# Fitting a nanobody to SKIP19, swap by swap

Our target was SKIP19, an F-box protein from Arabidopsis thaliana, with this sequence: MASSSSPPAAMEVGESTNWTELPPELTSAILHRLGAIEILENAQKVCRSWRRVCKDPSMWRKIDMHNLGDLDDMDYNLEIMCRHAVDRSQGGLVDIGIWYFGTVDLLNYIAHRSSNLRSLRLIRCSQITDDGFVEAVVKLPLEELELSYCSFSVESLRVVGQCCLNMKTLKLNKHPQKENDDDALAIAETMPKLRHLQLCGNGLSDTGLNAILDNCSNLEHLDLRRCFNVNLVGDLQKRCFESVKVVRHPNDSIHDIDIGSSEDEDPYDFSDIDLMSGDDDFEGYYDFSGASDFSDYDQFDF

Our starting binder was a nanobody of 119 residues: QVQLQESGGGLVQAGGSLRLSCAASGFTFDYYAMGWYRQAPGKEREFVATISSGGSTYYADSVKGRFTISRDNAKNTVYLQMNSLKPEDTAVYYCAADWGSEYEDYDYWGQGTQVTVSS

Backbone model:
């Protein structure tokens, strides 16, 4: 049970502490560190006091559905668990992350009940159609969007940018792609307010990168890891470093972006997922250790 | 989209039997604890019986030995077999579901079915 692993205000009483008798404020602080699955499967079953805290809508403003990706046995259960968590938010949901099991129906459920949703993260959600995604997302006041290892078209991306006018963070992570500037051009055309952009594995060229720099003048963080069609040297390199506070280079380590493949115990690790399943021209690529100055975007609420 | 629909209620003479059914949809039934509650006119809703996801059953003292809760996971249905009915069993009976809870605080409720036991 992780609920007691690291309270910052250390209790002075060790094993004699009765966790069921903590003030609700302390219980809430401990339980806020847990993901939705851990709360529903374990924490809410500890005692009546913990169950009351786990049912409080304030616990559900941010929902993290990170899981191990064993979809054959759990996919329907995780979707219902997610709907249950959304119900507990009572309309106050601001941030939700969904790994693997996302569907058009689930997105519509969330969108209908969460009019203040600011952050949506979809990781390896292969069952969502372009039309279903667009229809759900354009209703939401999104400022942050992650699409990692999802197969959405550039047309969908363009519509999202046109409708979600306050987009400030975009993460579009893919397996390394052949040269193609379509995503970069859509971003440059539709998302001028971006402050954080992650394009790991994108096929953009120097042309697409210049378009982004021309149009996204508020950009503070730019992550180009595994963008092997960008040659970040000379004038382009100088332009990036003068315009953007933090830049990750195409060959920098991706250890901190292990969303689709890692054997480490990173809490965002989706072990069992094959990163090389797509049409990928890049063989034998290995994760390198070593986080860089790009760590600021890792402070998004997980 | 969670939906619980009760059926099988009605009018019965004291000493008789009824079987209530509750059809569930919108969730993976096998993982939920299921329960029955009842509310007589002018009284608070009271616990009747519960069955865990693993099949363990618990009963209110007032119905123990007369009522049996069961579940059919293939049909997404929970049942309440009510034998030796008494006039004090007259109430609206509600089906309830909750996520793996070992407590009687349930999150989802049906609309209820009327059971009337005449003397």
């Amino acid at each position: 049970m992780a609920s007691s692993s690291s309270p910052p205000a250390a209790m002075e009483v060790g094993e004699s502490t009765n966790w069921t008798e903590l003030p609700p404020e302390l219980t809430s602080a401990i339980l806020h560190r847990l993901g939705a699955i851990e709360i529903l499967e374990n924490a809410q079953k500890v005692c009546r006091s913990w169950r009351r805290v786990c049912k409080d809508p304030s616990m559900w403003r941010k929902i993290d559905m990170h899981n191990l990706g064993d979809l054959d046995d759990m996919d329907y259960n995780l979707e219902i668990m997610c709907r249950h968590a959304v119900d507990r938010s009572q309309g106050g949901l601001v941030d939700i992350g969904i790994w693997y099991f996302g569907t058009v129906d689930l997105l519509n459920y969330i969108a209908h009940r969460s009019s203040n949703l600011r952050s949506l993260r979809l990781i390896r959600c292969s069952q969502i159609t372009d039309d279903g995604f667009v229809e759900a997302v354009v209703k939401l006041p999104l400022e942050e969007l992650e699409l990692s290892y999802c197969s959405f078209s550039v047309e969908s991306l363009r519509v999202v940018g046109q409708c979600c006018l306050n987009m400030k963070t975009l993460k579009l992570n893919k397996h390394p792609q052949k040269e193609n500037d379509d995503d970069a051009l859509a971003i440059a055309e539709t998302m001028p307010k971006l402050r954080h952009l992650q394009l790991c594995g994108n096929g953009l060229s120097d042309t697409g990168l210049n378009a982004i720099l021309d149009n996204c003048s508020n950009l503070e963080h730019l992550d180009l890891r595994r963008c092997f069609n960008v040659n970040l040297v000379g004038d382009l390199q100088k332009r990036c470093f003068e315009s953007v506070k933090v830049v990750r280079h195409p060959n920098d380590s991706i250890h901190d972006i292990d969303i689709g493949s890692s054997e480490d115990e990173d809490p965002y690790d989706f072990s069992d997922i094959d990163l090389m399943s797509g049409d990928d021209d890049f063989e034998g690529y290995y994760d390198f250790s070593g986080a860089s100055d790009f760590s600021d975007y890792d402070q998004f609420d997980f | 989209q969670v939906q619980l629909q009760e059926s099988g209620g009605g009018l019965v003479q004291a000493g008789g039997s009824l079987r209530l059914s509750c059809a569930a949809s919108g969730f993976t039934f096998d993982y939920y604890a299921m329960g029955w509650y009842r509310q007589a006119p002018g009284k608070e809703r009271e616990f009747v019986a519960t069955i865990s996801s693993g099949g363990s059953t618990y009963y209110a003292d007032s119905v123990k030995g007369r009522f049996t809760i069961s579940r059919d996971n293939a049909k997404n249905t929970v049942y309440l077999q009510m034998n030796s009915l008494k006039p004090e069993d007259t109430a609206v009976y509600y089906c309830a579901a909750d996520w793996g809870s070992e407590y009687e605080d349930y999150d989802y409720w049906g609309q209820g079915t009327q059971v009337t036991v005449s003397s």

The site was mostly helical. One stretch of the target, from Leu40 to Lys55, carried Glu41 and the basic side chains Lys45, Arg48, Arg51 and Lys55. Another ran from a loop at Asp75, Tyr76 and Asn77 into a helix bearing Ile80, His84, Asp87 and Arg88. Tyr109 and Arg113 also belonged to the site.

Every structure and binding effect here was predicted by computation, and none was measured. Residues are numbered sequentially along each chain, not by an antibody scheme. A script chose the swaps, and each mutant was built from and compared with the best design so far, which I'll call the working design.

## Position 27 in CDR1

We began with methionine in place of Phe27, in the binder's first binding loop, CDR1. The starting design could not be placed reliably on the target, so the phenylalanine had no contacts we could trust. Introducing methionine left predicted binding just as poor. The placement remained uncertain, and we stayed with the starting design.

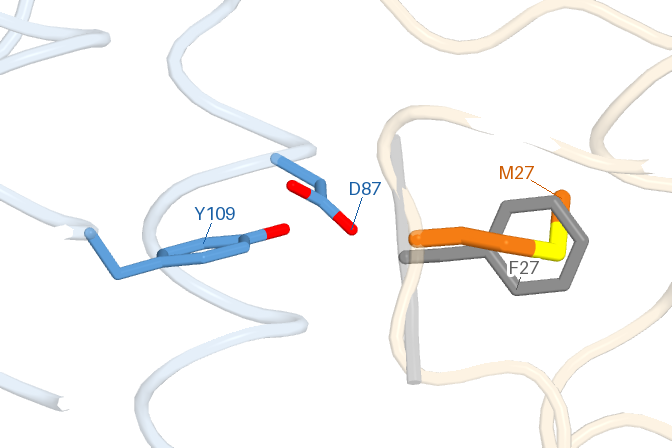
Methionine in place of Phe27 near target Asp87 and Tyr109, with the old binder laid onto the new pose, the old side chain gray, the new one orange and target residues blue. In every panel, a dashed line is a polar contact in that particular model; only those that persist from model to model count as bonds in the text.

Next came arginine in place of the same Phe27. This mutant was predicted to bind far more tightly than the starting design. Arg27 formed a salt bridge with target Asp87, hydrogen-bonded to Tyr109 and lay against Arg83. Phenylalanine and methionine offer neither a positive charge nor a side-chain hydrogen-bond donor, so those polar contacts probably helped locate the loop. This became the working design.

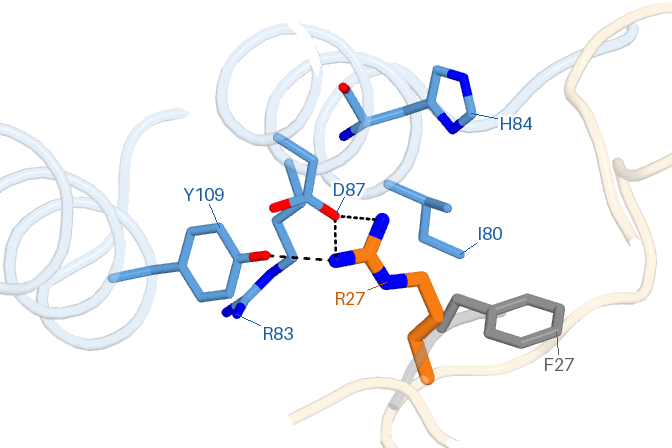
Arginine in place of Phe27, with the old binder overlaid on the new pose, beside target Ile80, Arg83, His84, Asp87 and Tyr109.

## Positions 28 and 54 in CDR1 and CDR2

The next mutant had arginine in place of Thr28 and serine in place of Gly54. The threonine had rested against target Ile80, while the glycine had no consistent partner. In the prediction, this variant bound far worse.

Arg28 leaned on target Tyr76 and hydrogen-bonded to it, and Ser54 stayed unengaged. Some contacts appeared elsewhere, but the binder's CDR3 lost its salt bridges from Asp98, Glu104 and Asp105 to target Arg88, Arg48 and Arg51, respectively. That suggested a costly shift of the whole binder, though we could not blame either swap alone. Both were dropped.

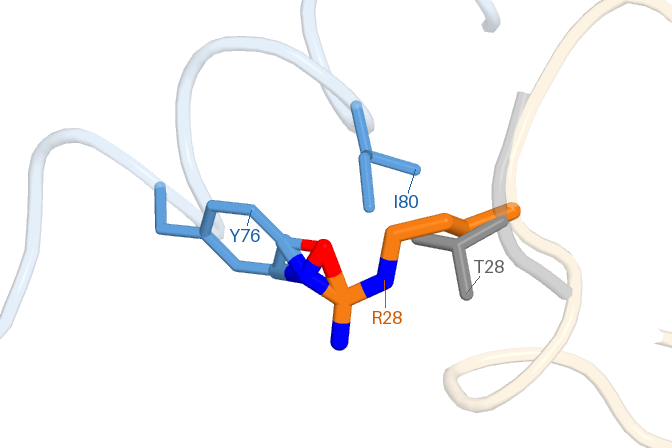
Arginine in place of Thr28, with the old binder overlaid on the new pose, beside target Tyr76 and Ile80.

## CDR3 and the basic surface

In CDR3 we then had tyrosine in place of Asp105. The aspartate had formed a salt bridge with target Arg51, and had met both Arg51 and Lys55 through packing and backbone hydrogen bonds. Predicted affinity fell sharply. The mutant had no dependable placement, so there were no new contacts to read. Plausibly, a bulky neutral ring suited those positive charges poorly. We kept Asp105.

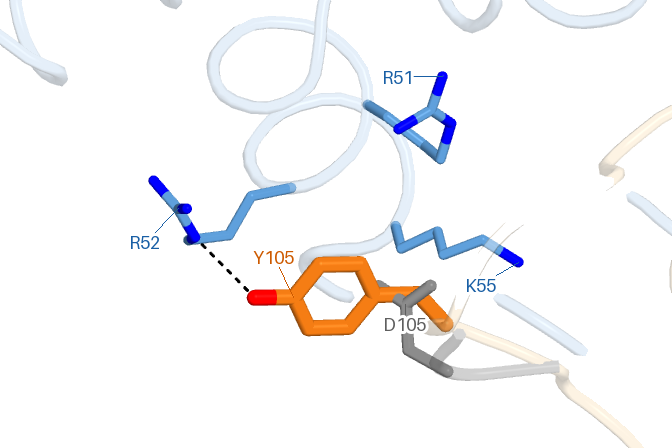
Tyrosine in place of Asp105, with target Arg51, Arg52 and Lys55.

Three swaps then came together: aspartate in place of Gly100, threonine in place of Ser101 and phenylalanine in place of Tyr106. The glycine had only grazed target Gln44, Lys45 and Arg51, the serine had no lasting contact, and the tyrosine had brushed Arg51 and Lys55. Introducing the three raised predicted binding greatly.

Thr101 now sat against target Arg51 and hydrogen-bonded to it, while Asp100 and Phe106 made only glancing contact. The binder's unchanged Asp98 gained a salt bridge to target Lys55 and a hydrogen bond to His84. Replacing a flexible glycine and adding negative charge near a basic surface may have seated the loop better, but no single swap could take the credit. All three entered the working design.

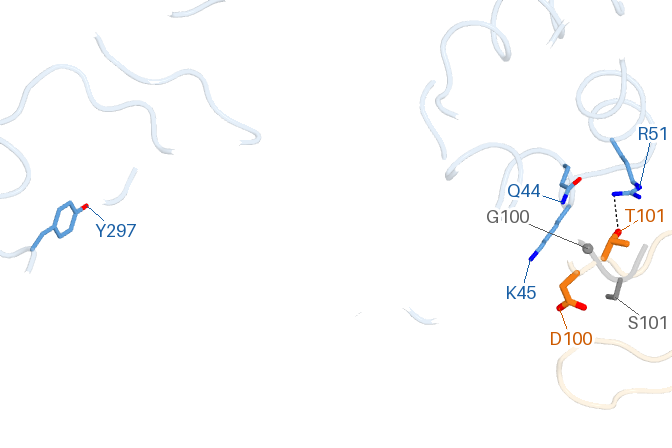
Aspartate in place of Gly100 and threonine in place of Ser101, with target Gln44, Lys45, Arg51 and Tyr297.

The following mutant carried glutamate in place of Asp98 and tyrosine in place of Asp107. Both aspartates had formed salt bridges with target Lys55 and Arg88 and hydrogen bonds with His84, and Asp98 had also paired with Arg51. This mutant was modelled as binding far less tightly than the working design. No convincing pose emerged. Lengthening one acid and removing the other probably disrupted their shared network, although their effects were not separated. Both aspartates stayed.

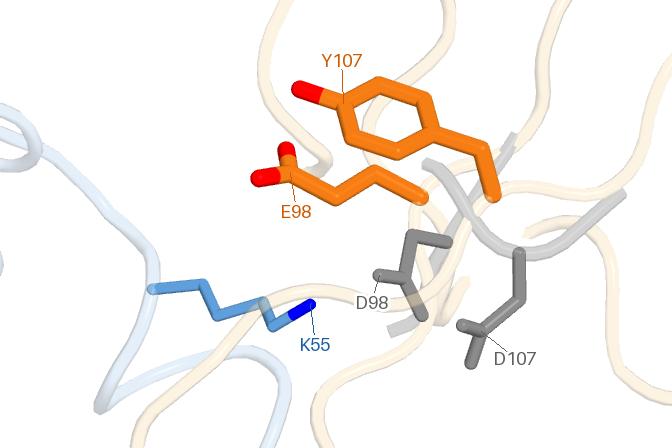
Glutamate in place of Asp98 and tyrosine in place of Asp107, with the old binder overlaid on the new pose, near target Lys55.

## Position 102 in CDR3 and position 58 in CDR2

Then came proline in place of Glu102, a residue with no regular partner on the target. The proline variant was predicted to bind about as well. Pro102 touched target Lys45, along with Met1 and Phe300 from the ends of that chain, and binder Asp100 gained a salt bridge to Lys45. However, binder Tyr32 and Asp107 lost their packing against target Ile80 and Arg88, respectively. Gains and losses may have cancelled, and the working design stood.

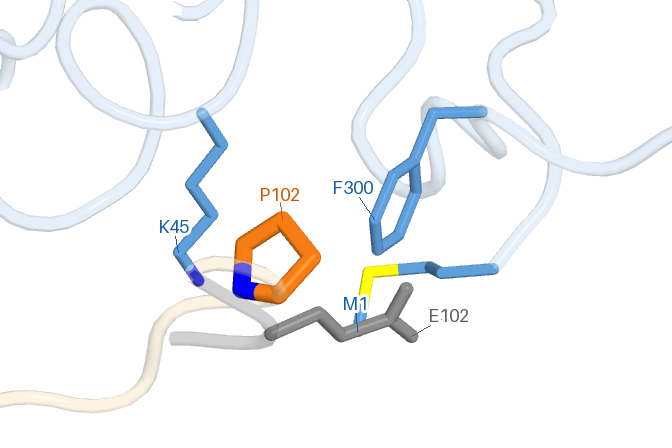
Proline in place of Glu102, with target Met1, Lys45 and Phe300.

Another mutant combined proline in place of Glu102 with asparagine in place of Tyr58. Neither old residue had steadily engaged the target. Computed affinity was roughly maintained. Pro102 again rested on target Lys45, Asn58 found no partner, and binder Tyr103 gained hydrogen bonds to the backbone of target Lys45 and Cys47. Notice that a longer list of contacts brought no clear benefit. We did not adopt this mutant.

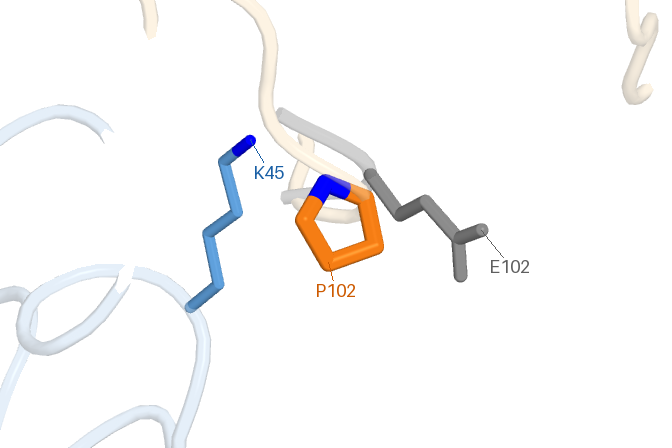
Proline in place of Glu102, beside target Lys45.

## Position 28 and target Ile80

Next we had glutamate in place of Thr28, serine in place of Glu102 and tyrosine back in place of Phe106. The threonine had lain against target Ile80, Glu102 had been unengaged, and the phenylalanine had skimmed Arg51 and Lys55. Introducing these swaps left predicted binding essentially intact. Glu28 scarcely reached Ile80, Ser102 made no stable contact, and Tyr106 touched as lightly as phenylalanine had. These side chains seemed to bear little of the load, and none of the swaps was kept.

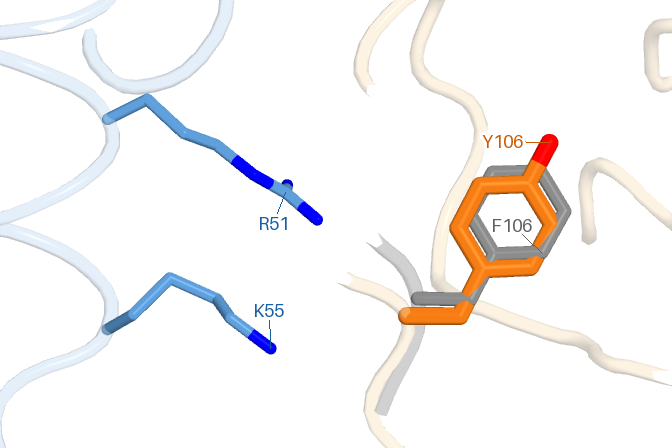
Tyrosine in place of Phe106, with the old binder overlaid on the new pose, near target Arg51 and Lys55.

Glutamate in place of Thr28, the neighbour of target Ile80, was then tried alone. This mutant was expected to bind about as tightly as the working design. Its contact with Ile80 thinned, while binder Tyr31 picked up packing against target Asp75. The threonine's packing was apparently dispensable, but with nothing gained, Thr28 remained.

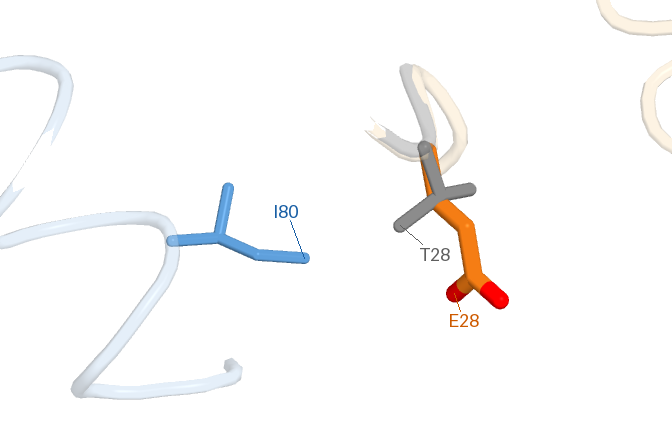
Glutamate in place of Thr28, beside target Ile80.

## CDR2 and the middle of CDR3

The next mutant brought together arginine in place of Ser53, asparagine in place of Tyr58 and proline in place of Glu102. None of the outgoing residues had held a steady contact. This variant was predicted to bind slightly better.

Arg53 formed a salt bridge with target Glu41, but also came near the like charge of Lys45, which may have limited the benefit. That lysine met binder Pro102 through packing, Asp100 through a salt bridge and Tyr103 through a hydrogen bond to its backbone. Asn58 remained unengaged. Because the other two swaps together had made little difference earlier, Arg53 was the likely source of the small gain, at least in their company. All three were carried forward.

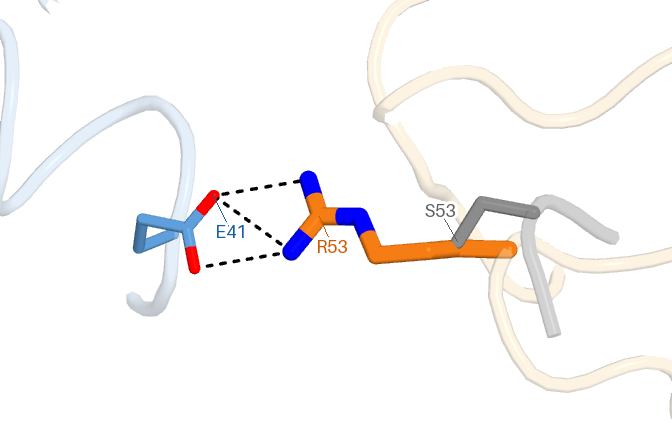
Arginine in place of Ser53, beside target Glu41.

## CDR1 along the target helix

Back in CDR1, we had glutamate in place of Gly26, tyrosine in place of Arg27 and glutamate in place of Thr28. The glycine had no fixed partner. The arginine and threonine had both touched target Ile80, and the arginine had also bonded to Asp87 and Tyr109. Modelled affinity decreased slightly.

Tyr27 lay against target Ile80 and Arg83 but lacked the arginine's salt bridge and hydrogen bond. Glu26 found nothing to hold, and Glu28 only grazed Ile80. Perhaps the ring's packing partly made up for the lost polar contacts, though the combined swaps left that uncertain. The working design was unchanged.

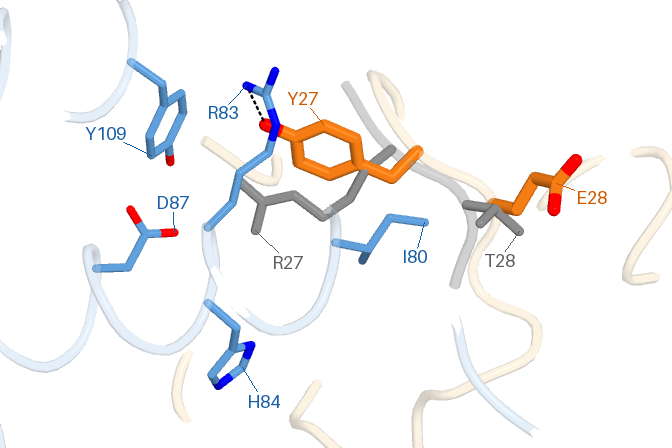
Tyrosine in place of Arg27 and glutamate in place of Thr28, with target Ile80, Arg83, His84, Asp87 and Tyr109.

Glutamate in place of Thr28 also appeared with threonine in place of Ala33. Thr28 had been resting on target Ile80, and the alanine had no persistent contact. Introducing the pair left computed binding about where it was. This time Glu28 preserved the packing against Ile80, and Thr33 stayed out of the interface, so there was presumably little to gain or lose. Neither swap was retained.

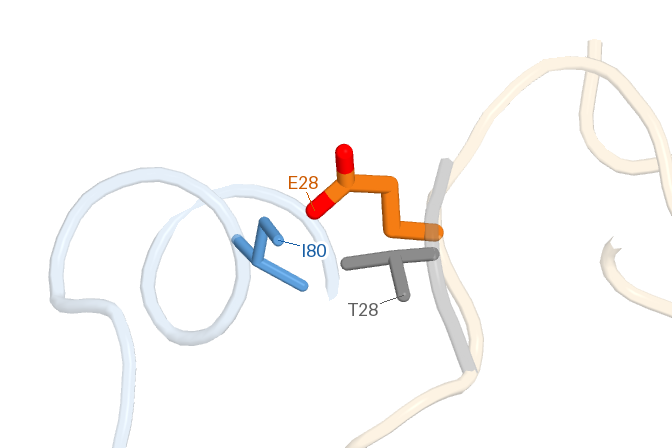
Glutamate in place of Thr28, shown with target Ile80.

## CDR3 around target Arg51

We then had glutamate in place of both Thr101 and Asp105. The threonine had hydrogen-bonded to target Arg51, while the aspartate had formed a salt bridge with it and nestled against both Arg51 and Lys55. This mutant was predicted to bind far less tightly than the working design.

Glu101 took over the salt bridge to target Arg51, and Glu105 paired with Arg48 while keeping its backbone hydrogen bonds. Binder Tyr103 gained contacts, but Asp100 and Glu104 lost their salt bridges to target Lys45 and Arg48, respectively. My inference is that the longer acids competed for partners already taken and distorted the loop's fit. Neither swap was tested alone, and both were dropped.

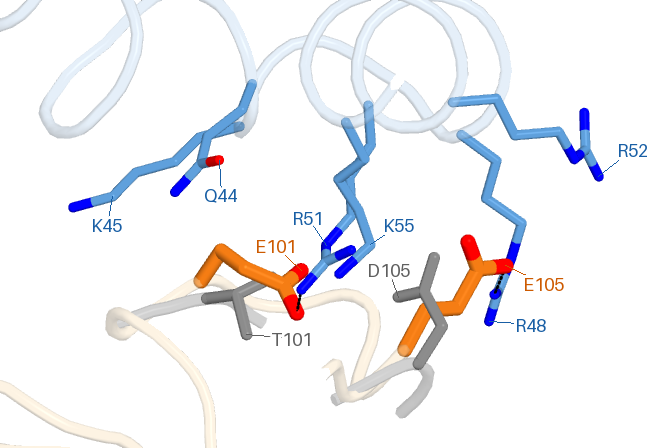
Glutamate in place of both Thr101 and Asp105, with target Gln44, Lys45, Arg48, Arg51, Arg52 and Lys55.

## The whole interface

The best design overall carried Arg27, Arg53, Asn58, Asp100, Thr101, Pro102 and Phe106, and was predicted to bind far better than the start, with a confidently modelled interface.

Its sequence was: QVQLQESGGGLVQAGGSLRLSCAASGRTFDYYAMGWYRQAPGKEREFVATISRGGSTNYADSVKGRFTISRDNAKNTVYLQMNSLKPEDTAVYYCAADWDTPYEDFDYWGQGTQVTVSS

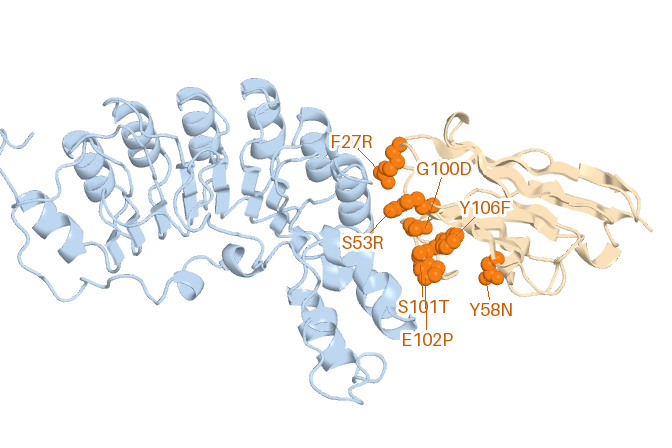
The whole final complex, with the target pale blue, the binder pale orange and the side chains that differ from the start as orange spheres.

So what did SKIP19 want from a binder? The predictions favored an acidic CDR3 fitted to the target's basic surface. Binder Asp98 and Asp107 shared target Lys55, His84 and Arg88, while Asp105 faced Arg51, Glu104 faced Arg48 and Asp100 faced Lys45. A small, polar Thr101 also met target Arg51.

They favored arginine opposite the target's acids, strongly at binder position 27 facing Asp87, and modestly at 53 facing Glu41. The binder's aromatic residues supplied much of the modelled packing, although these were never varied: Tyr31 and Trp99 around target Tyr76 and Ile80, Tyr32 and Tyr108 at His84, and Tyr103 around Lys45 and Cys47. Binder positions 58, 102 and 106 tolerated the alternatives tried, and 28 tolerated glutamate.

The predictions argued against phenylalanine or methionine at 27, tyrosine at 105, and the pairings of Arg28 with Ser54, Glu98 with Tyr107, and Glu101 with Glu105. Extra negative charge was not enough by itself: they favored keeping short aspartates at 98, 105 and 107, each within reach of its basic partners.